# Reading the interface between a minibinder and a gene transfer agent protein

The target, a gene transfer agent protein from Rhodobacterales: MQKEFRALLKGSAAVSALASAIDWGLLPQSVALPAIALELIDNADGLTMQGPDGLWRGRVQVDCYAGTYGGAVALSEAVIDLLSGYRSGNWRLIMLVAQRSNTETRASDQPYRISVDFMTNWRKTNG

The starting minibinder, 91 residues long: YPNYLPPGLARRSLQELLRNAQQRLREAEAQGEAGRVQAKSMRQALATLRRLLASGEPMEESVVELLANRVLGPRKARRFMARVRAEAARQ

Modelled complex:
Amino acid sequence: MQKEFRALLKGSAAVSALASAIDWGLLPQSVALPAIALELIDNADGLTMQGPDGLWRGRVQVDCYAGTYGGAVALSEAVIDLLSGYRSGNWRLIMLVAQRSNTETRASDQPYRISVDFMTNWRKTNG
Amino acid sequence: YPNYLPPGLARRSLQELLRNAQQRLREAEAQGEAGRVQAKSMRQALATLRRLLASGEPMEESVVELLANRVLGPRKARRFMARVRAEAARQ
Repeated sequence: MQKEFRALLKGSAAVSALASAIDWGLLPQSVALPAIALELIDNADGLTMQGPDGLWRGRVQVDCYAGTYGGAVALSEAVIDLLSGYRSGNWRLIMLVAQRSNTETRASDQPYRISVDFMTNWRKTNG
Repeated sequence: YPNYLPPGLARRSLQELLRNAQQRLREAEAQGEAGRVQAKSMRQALATLRRLLASGEPMEESVVELLANRVLGPRKARRFMARVRAEAARQ
């Protein structure tokens, strides 16, 4: 699921035109902005047998970093336009469920960040 | 496995969620700025519901459940999905 999620973002012309990097985990402090960091927050299928039989229910946090607030907004909007409501192939649905920013808490030397959370329904095999 | 809903039940379930999203959008819009965030959320859910209904594709129970949670909240979504599952079992 993680490899395929990153591939969706990298395959988007709008997202790729804005982001210099799209990676899971922590980005290097020297990364060129704007950039995207991905985090798998939760595995909701740990409580049901449906998950082990090829259907993954996930929650992914997408952190959109930029040097300006407007840049972080533009990147987050491109991500939302791509992913919210997405249904194709093994992606049975991707849905935006949360959005937040660090604008009120950031130090002056930190980049702006807008975090968007998506719930995913991903089928590992075409059943 | 995976749990596709019968097509008629899927369509009716999505239509019910669409009606609920429309009502919640109207309520949020009536609140003006105080309802702005909720209105945006319901507009996104509506756009998704309309696309799924228009597609006519087989619909996974888990997809309907995700949308039910988004539109109705977790408590009402549990009740909604219990009805859906009970009807699916009769077919």

The site centres on target strands that present a largely hydrophobic face, including Leu93, Met95, Leu96, Val97, Ala98 and Met119. Beside it lie the Gly85 loop and a basic patch formed by Arg87, Arg92 and Arg123. The binder lays its third helix on the strands through Val63, Leu66, Leu67 and Arg70. The preceding loop brings Glu57 and Glu60 to the basic patch, and Arg51 reaches from the second helix to the target's Gly85.

Structures and outcomes here are computed rather than measured, with each effect drawn from a comparison of predicted interfaces. Every candidate is made from the working design, the best so far, and replaces it only if it ranks higher.

## The rim and the Gly85 loop

The first candidate carries Glu65Lys, which is predicted to hurt binding badly. Neither side chain makes a steady target contact from this position on the third helix, although binder Met59 loses its packing against target Arg87. The contacts hardly explain so large an effect; reversing a charge near an arginine-rich surface may contribute.

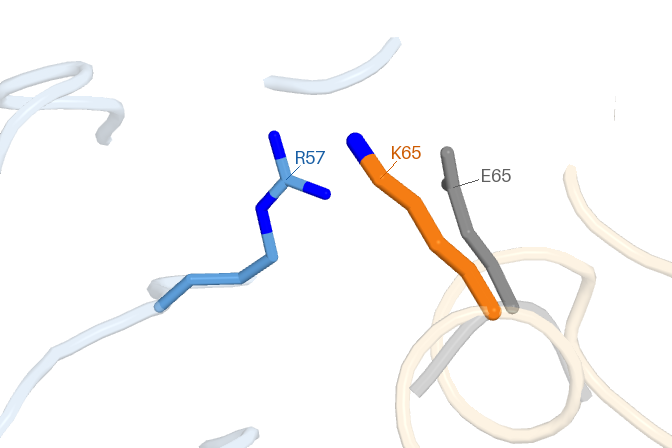
Glu65Lys near target Arg57, with the old side chain in gray, the new one in orange and the target residue in blue. Here and below, any dashes link polar atoms that lie close in one sampled model; the description keeps to bonds found in a majority of the models.

With Asn3Tyr, the modelled association with the target seems to hold. In the binder's N-terminal loop, the ring rests against target Asp53, where asparagine had no regular partner. Binder Pro58 meanwhile loses its backbone hydrogen bond to target Arg87, perhaps cancelling the gain, and the edit is not kept.

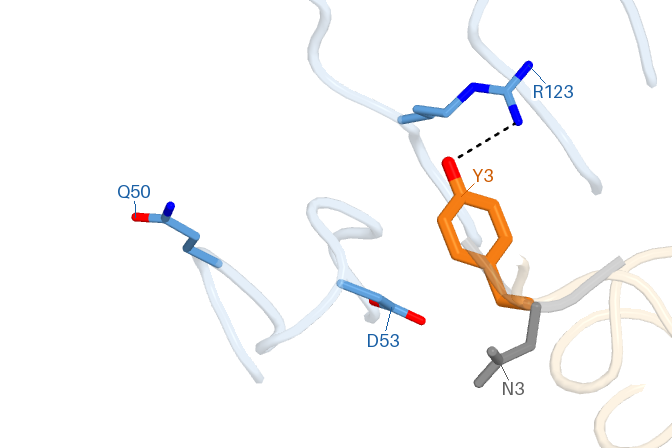
Asn3Tyr with target Gln50, Asp53 and Arg123.

Under Arg51Thr, predicted affinity goes down. The long arginine donates a hydrogen bond to the backbone of target Gly85, and threonine, presumably too short, finds no lasting contact. A new hydrogen bond from binder Asn3 to target Arg123 does not make up the difference.

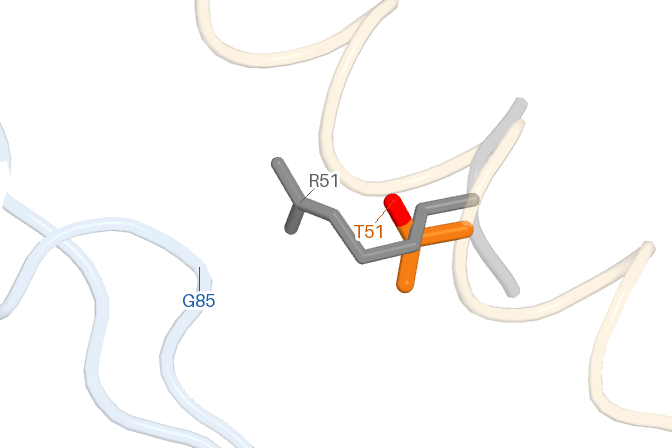
Arg51Thr beside target Gly85.

With Arg51His introduced, the computed affinity falls as well. Histidine can donate a hydrogen bond, yet it too loses target Gly85, which suggests that reach and geometry matter here along with polarity.

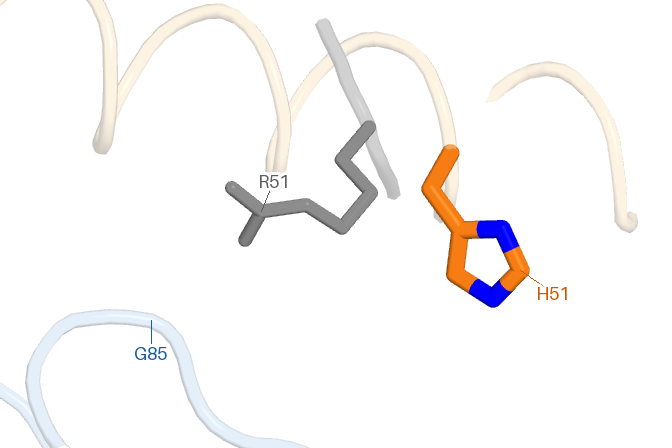
Arg51His beside target Gly85.

## The basic patch and the strand face

With Glu60Tyr, the binder's predicted hold on the target loosens sharply. This loop glutamate forms salt bridges with target Arg87, Arg92 and Arg123, and a neutral ring cannot supply that charge. The variant has no reliable placement on the target, so its contacts cannot be read.

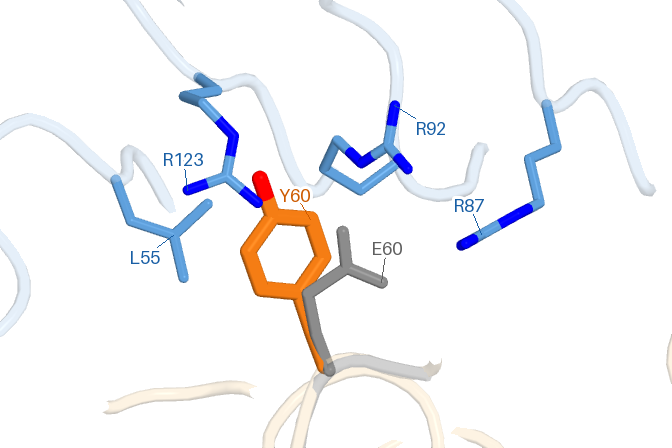
Glu60Tyr laid onto the earlier design's pose, with target Leu55, Arg87, Arg92 and Arg123.

Modelled next is Leu67Trp, and it appears to impair binding severely. Leucine sits on the third helix against target Leu93 and Met95, whereas the tryptophan variant yields no trustworthy complex. The indole is probably too large for the space between helix and strand.

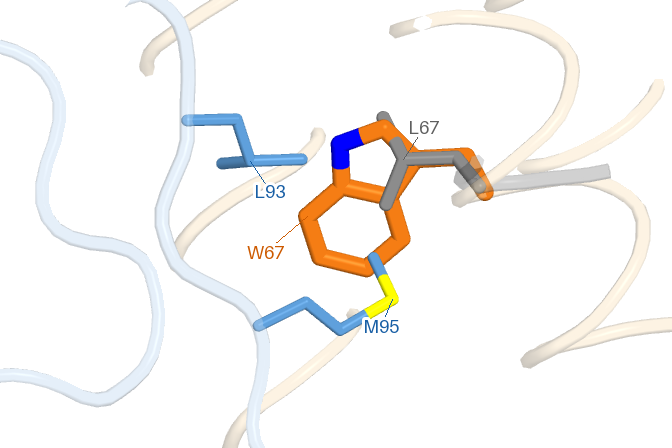
Leu67Trp with target Leu93 and Met95.

One residue back, Leu66Tyr is predicted to hurt binding. Leucine lies against target Leu93 and Met119; tyrosine keeps Met119 but exchanges Leu93 for Arg57 and Met95. Despite new contacts elsewhere, binder Ser62 loses its hydrogen bond to target Asn121 and binder Val63 leaves target Arg92, as though the ring shifts the helix.

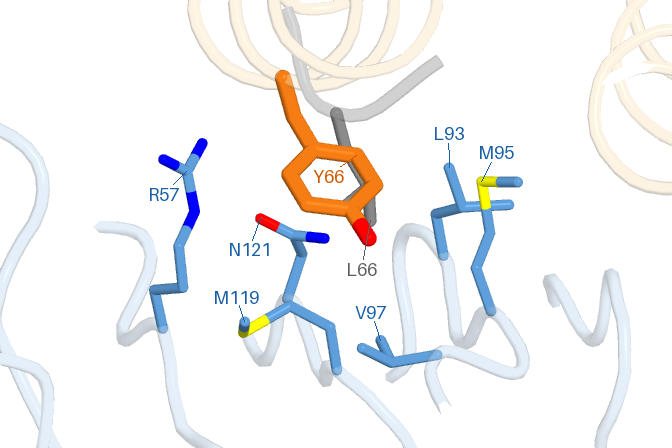
Leu66Tyr among target Arg57, Leu93, Met95, Val97, Met119 and Asn121.

## The N-terminus, the third helix and its approach loop

With Tyr1Gly, the modelled association seems to improve, and this candidate becomes the working design. The terminal tyrosine only grazes target Thr125, and glycine only grazes target Asp53, while binder Glu60 gives up its salt bridge to target Arg123. These contacts do not account for the gain.

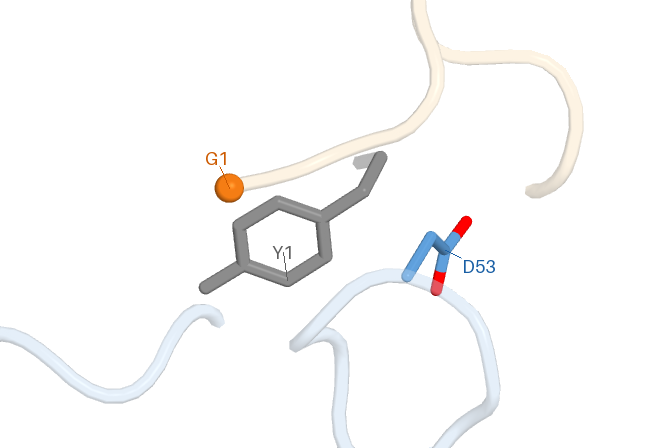
Tyr1Gly near target Asp53, with the old binder laid onto the new pose.

Under Leu66Tyr, now alongside Gly1, predicted affinity goes down steeply. Tyrosine retains the leucine's partners in this background, target Leu93, Met95 and Met119, and adds Arg57. However, binder Ser62 and Val63 lose their hydrogen bonds to target Asn121, and binder Arg70 comes off target Met95. In both backgrounds, the ring seems to fit at its neighbours' expense.

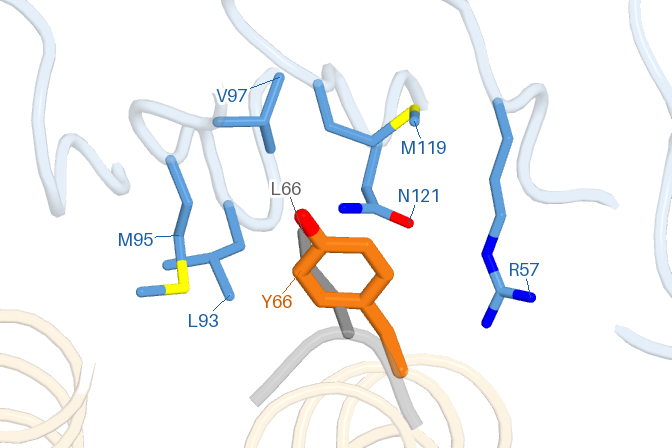
Leu66Tyr with target Arg57, Leu93, Met95, Val97, Met119 and Asn121.

With Met59Trp introduced, the computed affinity falls. The loop methionine lies along target Arg87, which tryptophan merely brushes. Binder Glu60 regains target Arg123, but the backbone of binder Val63 loses its bond to target Asn121. The bulky ring may sit awkwardly in this loop.

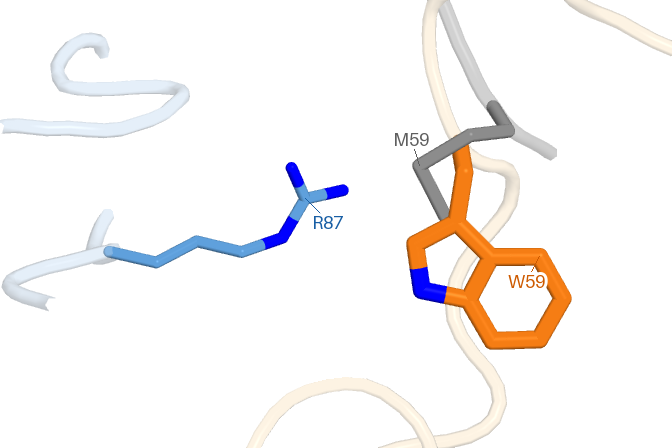
Met59Trp beside target Arg87.

With Glu65Asp, the binder's predicted hold is unchanged, and the working design keeps glutamate. Neither acid engages the target steadily. Set beside the lysine result, this suggests that charge matters more than length at position 65.

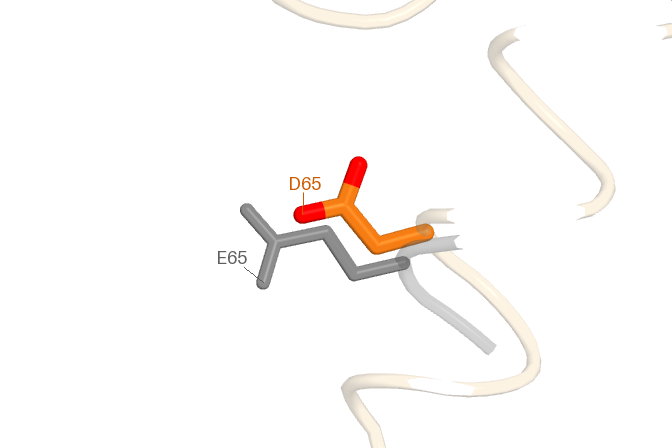
Glu65Asp, with no target residue close enough to be drawn.

The next model carries Glu60Asn, which appears to impair binding greatly. In the working design, glutamate pairs with target Arg87 and Arg92 and rests against Leu55. With asparagine the binder cannot be placed with confidence, so a shorter, neutral amide seems no substitute for the carboxylate.

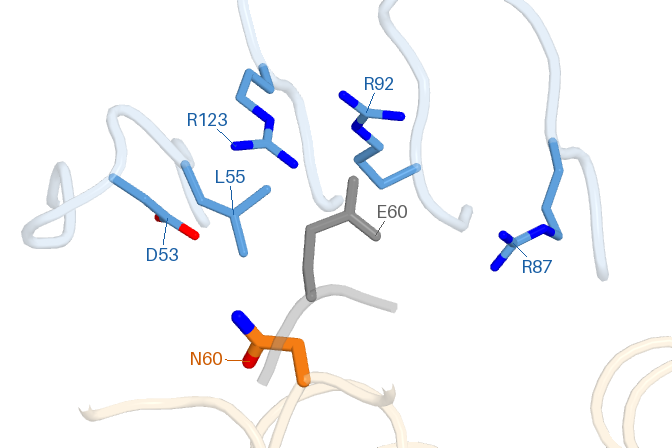
Glu60Asn with target Asp53, Leu55, Arg87, Arg92 and Arg123.

## The second helix and the loop beyond it

The candidate with Ser41Ile is predicted to help binding greatly, and it becomes the working design, retaining Gly1. Serine on the second helix has no steady partner, whereas isoleucine packs against target Leu96, Val97 and Ala98. Along the same helix, Lys40, Gln44 and Thr48 gain contacts with target Gln99, Ser84 and Leu93 respectively, although some others fade, including binder Leu52 against target Arg87. Covering this hydrophobic stretch probably seats the second helix as a further binding surface.

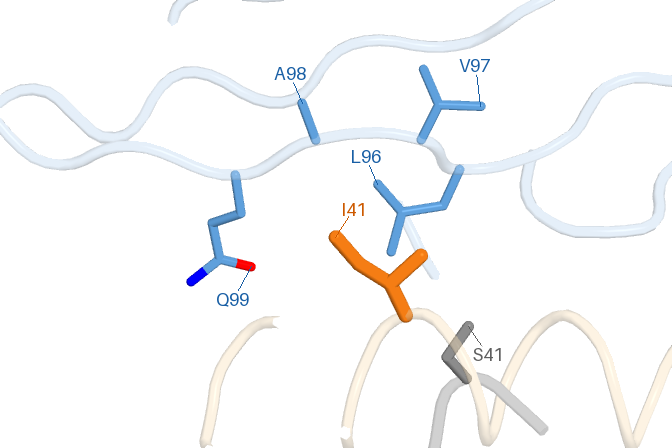
Ser41Ile with target Leu96, Val97, Ala98 and Gln99.

With Glu60Lys, the modelled association seems to deteriorate drastically. The acid that paired with target Arg87 and Arg92 becomes a base likely to repel them, and no dependable pose emerges. Even with Ile41 present, the design appears to rely on this glutamate.

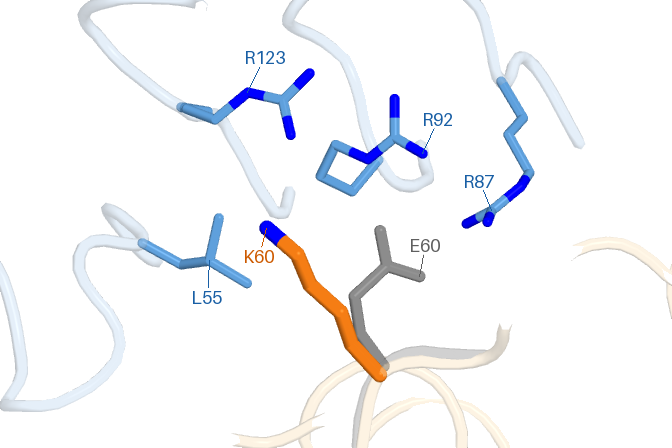
Glu60Lys laid onto the earlier design's pose, with target Leu55, Arg87, Arg92 and Arg123.

Under Met59Gln, predicted affinity holds steady, and the edit is not carried forward. Glutamine gives up the methionine's contact with target Arg87, but binder Leu52 returns to that arginine, and binder Val37 and Glu60 pick up target Gln99 and Arg123 respectively. These gains may offset the losses, which include the contacts of binder Thr48 and Arg51 with target Gly85.

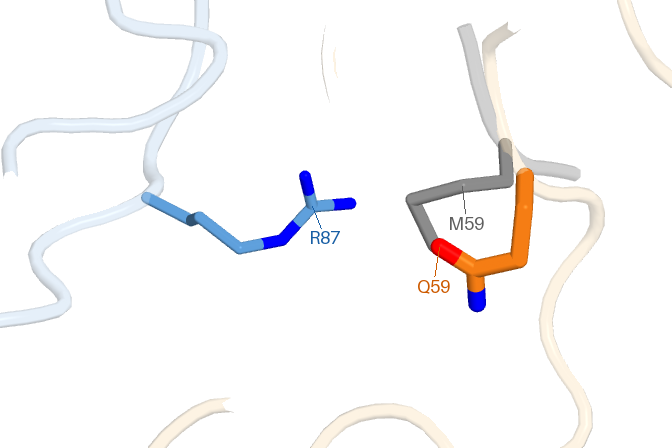
Met59Gln beside target Arg87.

With Leu52Tyr introduced, the computed affinity falls a long way. Locally the change looks attractive: leucine scarcely reaches target Arg87, while tyrosine packs against it and hydrogen-bonds to the backbone of target Arg92. Further along the second helix, though, Ile41 loses target Val97 and Ala98, and Lys40 trades target Gln99 for Asp81. The new polar contacts apparently cannot repay the lost packing.

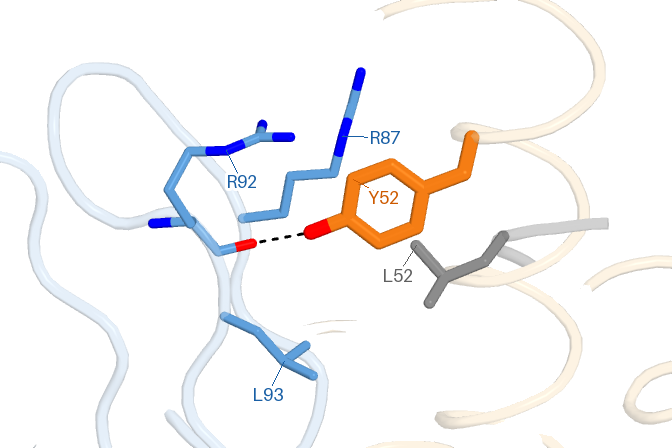
Leu52Tyr with target Arg87, Arg92 and Leu93.

With Lys40His, the predicted hold on the target is about the same, so lysine stays. It forms a salt bridge with target Glu77 and a hydrogen bond with Gln99, whereas histidine only skims target Ile80, Leu96 and Gln99. Those polar contacts may be worth little, as is common where water competes for them.

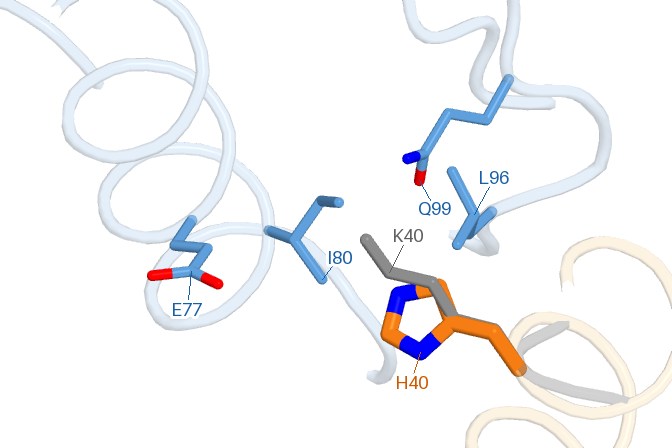
Lys40His with target Glu77, Ile80, Leu96 and Gln99.

## Around target Leu93 and Gly85

Modelled here is Val63Phe, and it appears to impair binding severely. Valine on the third helix fits against target Arg92 and Leu93, and phenylalanine extends to Leu55 and Asn121 as well. Yet binder Ile41 comes away from target Leu96, Val97 and Ala98, suggesting that the extra bulk tilts the binder off that patch.

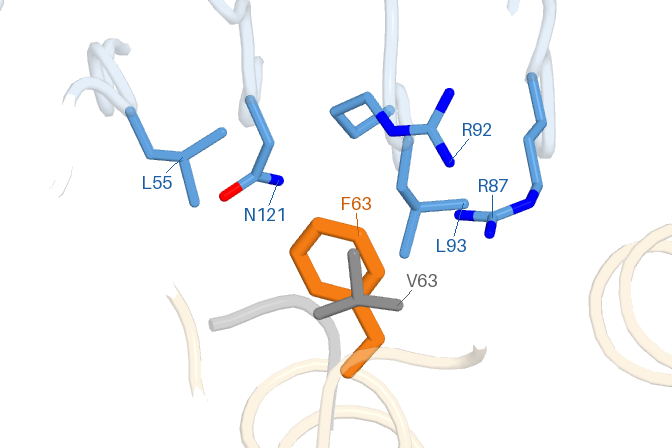
Val63Phe among target Leu55, Arg87, Arg92, Leu93 and Asn121.

The candidate with Arg51Ala is predicted to hurt binding badly. Alanine loses the hydrogen bond to target Gly85 and makes only glancing contact with Arg87. Although other contacts form, binder Ile41, Thr48 and Pro58 lose theirs with target Val97, Gly85 and Arg87 respectively. Since Met59Gln sheds the same Gly85 bond without a penalty, the arginine probably contributes more than that bond alone.

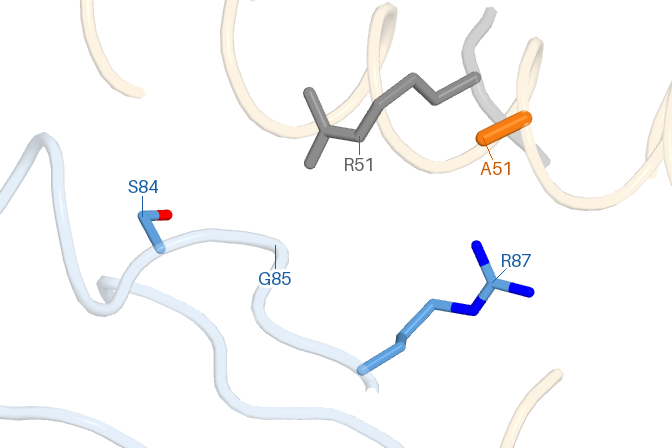
Arg51Ala with target Ser84, Gly85 and Arg87.

## The interface as a whole

The best design of the series combines Tyr1Gly and Ser41Ile. It ranks far above the start, and its interface is predicted with confidence.

Its sequence: GPNYLPPGLARRSLQELLRNAQQRLREAEAQGEAGRVQAKIMRQALATLRRLLASGEPMEESVVELLANRVLGPRKARRFMARVRAEAARQ

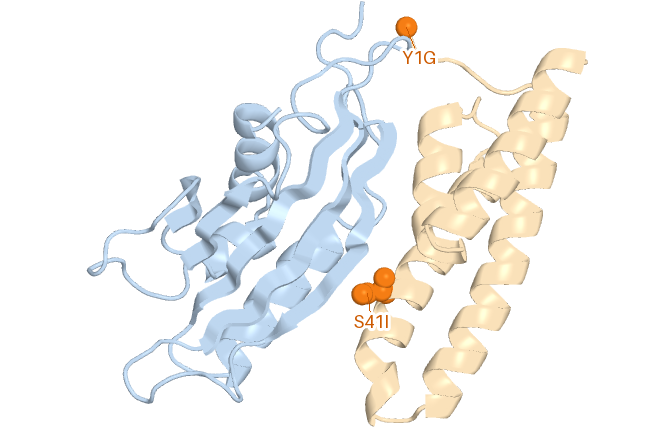
The final complex, with the target in pale blue, the binder in pale orange and the side chains that differ from the start as orange spheres.

The predictions favor a binder that covers the target's hydrophobic strands with moderately sized aliphatic side chains. Binder Ile41 serves target Leu96 to Ala98, while binder Val63, Leu66 and Leu67 cover the surface around target Leu93, Met95 and Met119. At the polar edge, they favor glutamate at binder position 60, facing target Arg87 and Arg92, and the long arginine at 51, reaching the Gly85 loop. Glycine is preferred to tyrosine at position 1, for no evident structural reason.

There is some latitude at the binder's periphery, where Tyr3, His40, Gln59 and Asp65 each leave predicted binding about level. The changes to avoid are removing the acid at 60, shortening 51, putting lysine at 65, and placing large aromatics at 52, 59, 63, 66 or 67. A bigger ring can gain contacts of its own while the rest of the binder loses its fit, so each edit is best judged across the whole interface.